Scientist: The target is the chaperone modulatory protein CbpM from Halioglobus sp.

Target sequence: MIQVTVAEFCEREGVDDELVLTLVELEIARPIAGADVREWVFDATGAHWLEKALRLQRELELEWEAVGILVDLMRQRESLRRENAALRQRLQRFLAD

Starting minibinder: MKLTKKEKKIIKKLYQIGLIIIALGFDDVEQYAEDDEEYEEALKEAKKEIKEVKKIYKEIIKQ

All structures and binding effects here are computed predictions, not measurements.

What does the binder mutant Q16L/D28E do?

Colleague: Predicted affinity is higher, so it becomes the reference, the design we build on and compare against. On the binder's first helix, Gln16 hydrogen-bonds to target Glu63 and Glu65, whereas Leu16 rests against Glu65 and Ala66. Binder Asp28 forms a salt bridge with target Arg81, and the longer Glu28 reaches Arg77 too. Elsewhere, binder Lys12 pairs with target Glu65, though some hydrophobic contacts disappear. Either replacement, or both, could account for the gain.

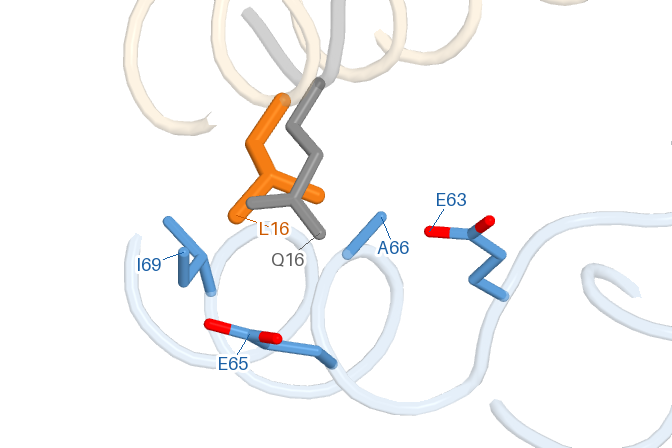
Q16L is shown with the old side chain gray, the new one orange, and target Glu63, Glu65, Ala66 and Ile69 blue. The close-ups each come from a single predicted structure, whose polar contacts are dashed; only those that persist from model to model count as bonds in the text.

Scientist: What about D27Y, on the same helix?

Colleague: That lowers predicted affinity. Binder Asp27 forms salt bridges with target Lys52 and Arg77. Tyrosine instead lies against target Lys52 and Met74 and hydrogen-bonds to Glu78, which apparently cannot make up for the lost charge pairing.

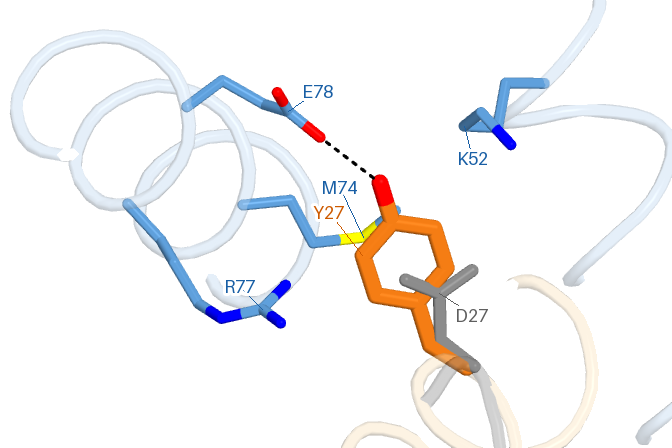
D27Y is shown with target Lys52, Met74, Arg77 and Glu78.

Scientist: How does A23R fare?

Colleague: Predicted affinity is far lower. Binder Ala23 sits against target Leu70, and the mutant cannot be placed reliably. A long, charged side chain probably fits poorly where a methyl group meets a hydrophobic surface.

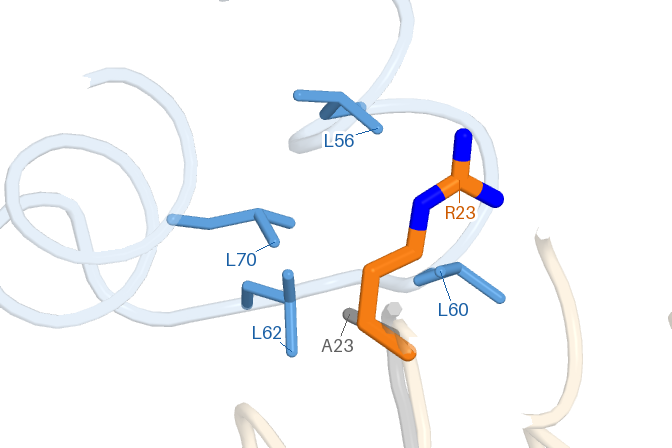
A23R appears beside target Leu56, Leu60, Leu62 and Leu70.

Scientist: And Q31D?

Colleague: Predicted affinity is about the same, so the reference stays. The hydrogen bond from binder Gln31 to target Arg81 becomes a salt bridge, and binder Phe26 regains contact with target Leu56. A charge pair need not outperform a hydrogen bond, perhaps because charged groups pay more to shed water.

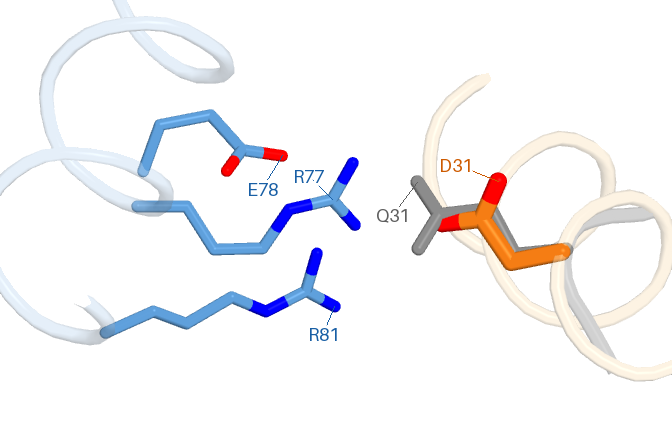
Q31D is drawn with target Arg77, Glu78 and Arg81.

Scientist: What happens with K47E, on the second helix?

Colleague: It comes out lower in predicted affinity. Binder Lys47 only grazes target Glu59, Leu60 and Glu61, and glutamate likewise just brushes Glu59 and Leu60. The contacts don't explain the loss, although repulsion from those target glutamates is plausible.

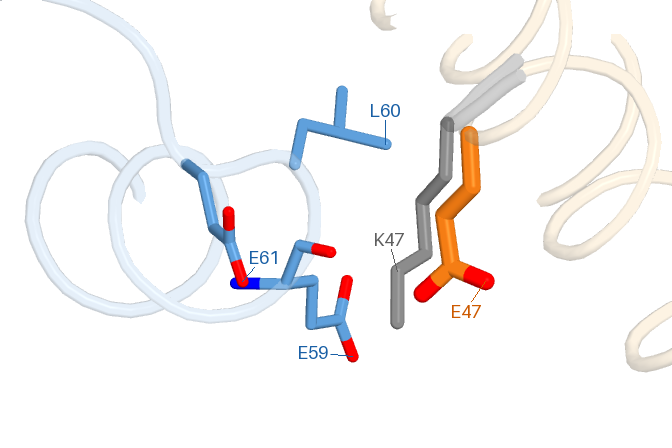
K47E is shown near target Glu59, Leu60 and Glu61.

Scientist: Back on the first helix, what does I20M give?

Colleague: Lower predicted affinity. Binder Ile20 touches target Ile69, and methionine extends to Leu73 as well. Binder Leu19 and Leu24 also pick up target Leu62 and Leu73, respectively. The added packing doesn't account for the result; a longer, more flexible side chain may be costly to fit here.

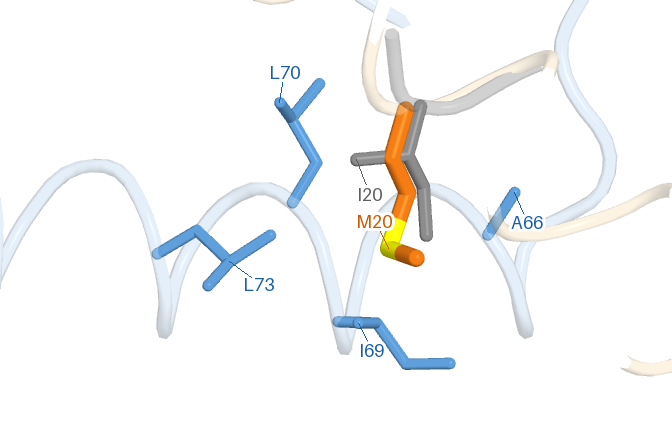
I20M appears with target Ala66, Ile69, Leu70 and Leu73.

Scientist: And the combination I20M/I50M?

Colleague: Predicted affinity is far lower than for the reference. Binder Met20 again reaches target Ile69 and Leu73, while Met50, on the second helix, meets target Leu60 and Leu62 just as Ile50 does. Since I20M alone costs less, I50M seems to add a penalty in this setting, possibly because branched isoleucine fits those leucines more snugly.

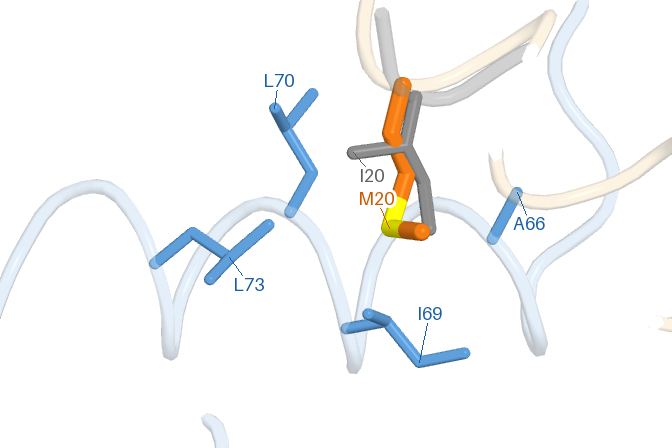
The I20M replacement is drawn with target Ala66, Ile69, Leu70 and Leu73.

Scientist: What comes of E28K/I50Q?

Colleague: Much lower predicted affinity, with no dependable bound structure. In the reference, binder Glu28 pairs with target Arg77 and Arg81, and binder Ile50 covers target Leu60 and Leu62. Lysine could repel the arginines, and polar glutamine could suit the leucines poorly, but their effects can't be separated.

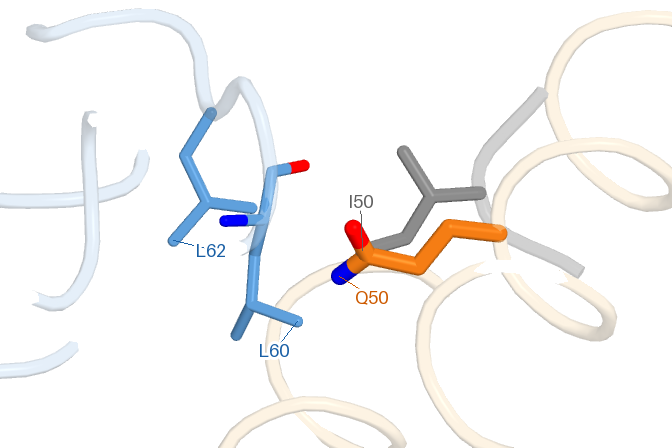
The I50Q replacement is shown with target Leu60 and Leu62.

Scientist: How about A23K?

Colleague: Predicted affinity falls far below the reference. As with arginine, the binding arrangement becomes uncertain. Both results suggest that binder Ala23, against target Leu70, occupies a spot unsuited to long, positive side chains, though they don't distinguish size from charge.

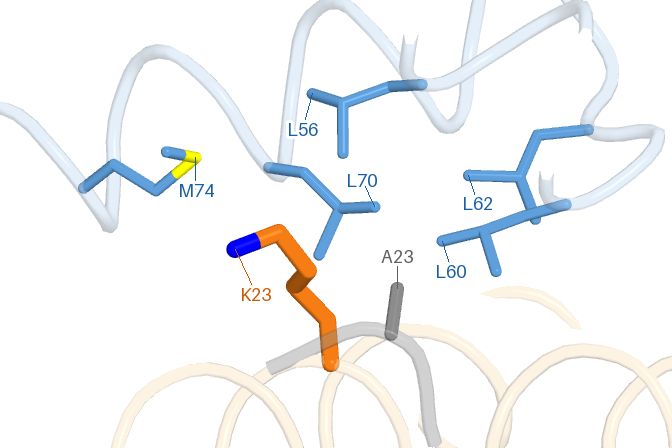
A23K appears among target Leu56, Leu60, Leu62, Leu70 and Met74.

Scientist: What does E30L/I50M do?

Colleague: This mutant has lower predicted affinity. Binder Glu30 forms a salt bridge with target Arg55 while lying near the like-charged Glu59; leucine makes no lasting contact. Binder Met50 retains the packing against target Leu60 and Leu62. The missing bridge may matter, but the methionine could also be responsible.

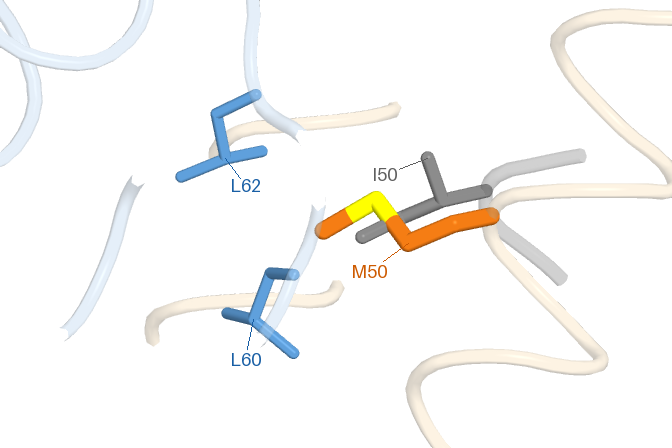
The I50M replacement is drawn beside target Leu60 and Leu62.

Scientist: And K12R, on the first helix?

Colleague: Predicted affinity is higher, and this becomes the reference, keeping Q16L/D28E. Binder Lys12 pairs only with target Glu65, whereas arginine bridges Glu63 and Glu65. Its broad guanidinium group probably spans the neighbouring carboxylates more easily. Binder Phe26 also recovers its contact with target Leu56.

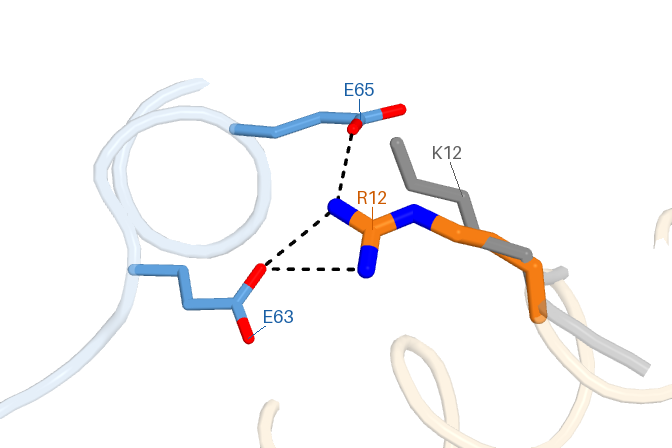
K12R is shown with target Glu63 and Glu65.

Scientist: Where does Q31E land?

Colleague: Predicted affinity is essentially unchanged, so binder Gln31 stays. Glutamate turns the hydrogen bond with target Arg81 into a salt bridge, but sits near target Glu78, where repulsion may offset the attraction. Neither acidic replacement offers a clear advantage here.

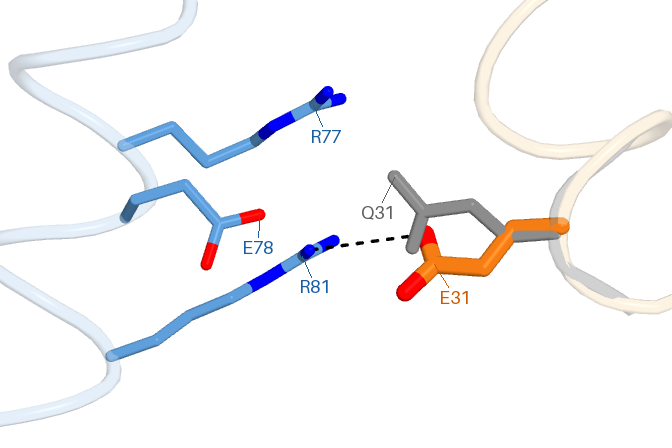
Q31E appears with target Arg77, Glu78 and Arg81.

Scientist: What is the effect of D27N?

Colleague: It lowers predicted affinity. Binder Asp27's salt bridges with target Lys52 and Arg77 give way to a hydrogen bond with Arg77, and binder Leu19 loses touch with target Ala66. Asparagine is nearly the same size but neutral, so this mutant, together with D27Y, suggests that the negative charge matters.

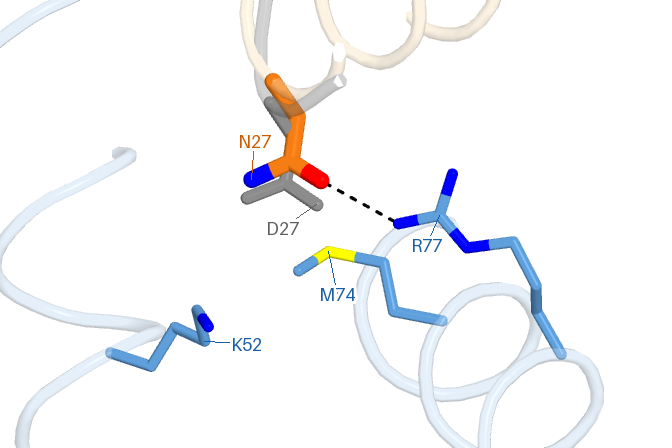
D27N is drawn with target Lys52, Met74 and Arg77.

Scientist: And F26G?

Colleague: Predicted affinity is far lower. The ring of binder Phe26 lies against target Leu56 and Leu60, while glycine keeps no stable contact, and several other contacts shift. Removing the ring likely uncovers that hydrophobic patch, and glycine may also loosen the binder's helix.

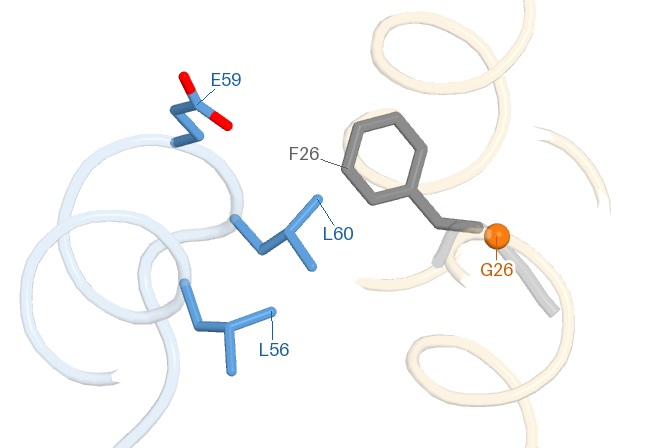
F26G is shown beside target Leu56, Glu59 and Leu60.

Scientist: How does Y15R compare?

Colleague: Its predicted affinity is lower. Binder Tyr15 both leans on target Glu63 and hydrogen-bonds to it. Arginine makes a salt bridge there, but binder Arg12 loses its bridges to target Glu63 and Glu65. The arginines, about a helical turn apart, may compete for the same acidic patch.

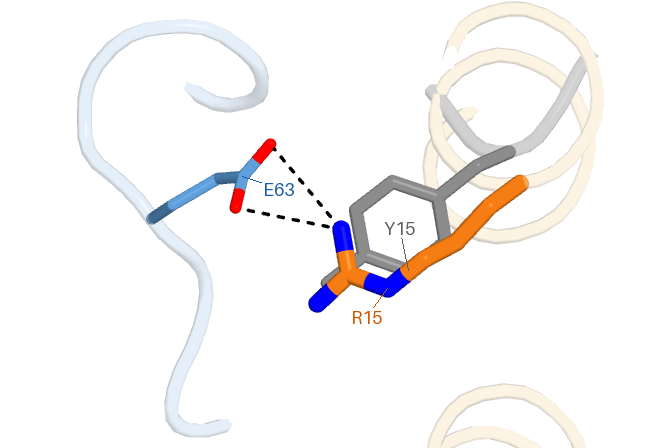
Y15R appears with target Glu63.

Scientist: What about K47R?

Colleague: Predicted affinity holds about level, and the reference is kept. Binder Lys47 skims target Glu59 and Leu60, while arginine hydrogen-bonds to the backbone of Glu59. Meanwhile, binder Leu19 and Phe26 lose contact with target Ala66 and Leu56, respectively, which may cancel any benefit.

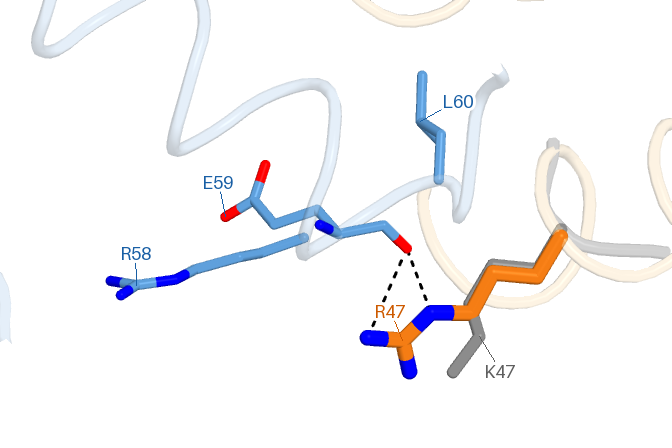
K47R is drawn near target Arg58, Glu59 and Leu60.

Scientist: What happens with I20A?

Colleague: Predicted affinity is higher, making this the new reference. Where binder Ile20 contacts only target Ile69, alanine nestles against Ile69 and Leu70. Given the loss with methionine, a reasonable inference is that a small side chain lets the helices settle together more comfortably.

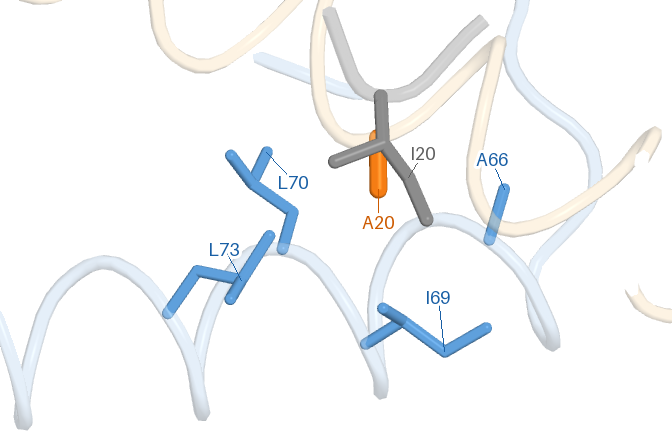
I20A is shown with target Ala66, Ile69, Leu70 and Leu73.

Scientist: Which design is best overall?

Colleague: The one carrying K12R/Q16L/I20A/D28E, with far higher predicted affinity than the start and a confidently modelled interface.

Final sequence: MKLTKKEKKIIRKLYLIGLAIIALGFDEVEQYAEDDEEYEEALKEAKKEIKEVKKIYKEIIKQ

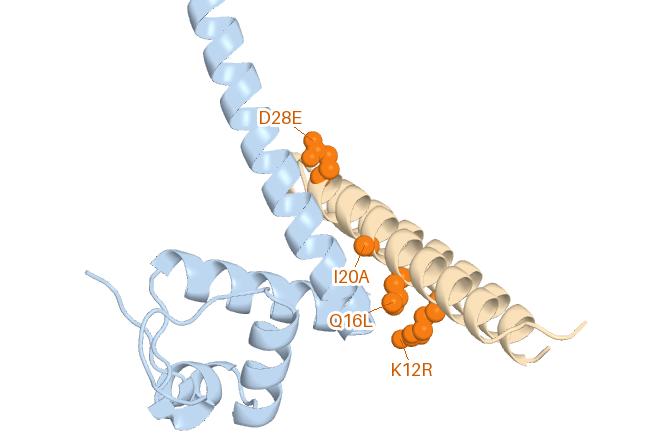
The final complex shows the target pale blue, the binder pale orange, and side chains that differ from the start as orange spheres.

Scientist: So what does this target want from a binder?

Colleague: The predictions favor a closely fitted hydrophobic centre. Small binder residues, Ala20 and Ala23, face target Leu70, while binder Leu16 and Leu19 meet target Ala66, and binder Leu24 covers target Leu70, Leu73 and Met74. The binder's aromatic Phe26 and branched Ile50 share the target patch of Leu56, Leu60 and Leu62.

Around that centre, they favor complementary polar groups. Binder Arg12 pairs with target Glu63 and Glu65, with binder Tyr15 alongside. The binder's acidic Asp27, Glu28 and Glu30 together engage target Lys52, Arg55, Arg77 and Arg81, while binder position 31 tolerates glutamine or either acid.

On the binder, the predictions argue against long, positive side chains at 23, methionine at 20, glycine at 26, a neutral residue at 27, arginine at 15 and glutamate at 47. Replacing Ile50, reversing the charge at 28 or removing it at 30 also looks unfavorable, though that evidence comes only from combined replacements.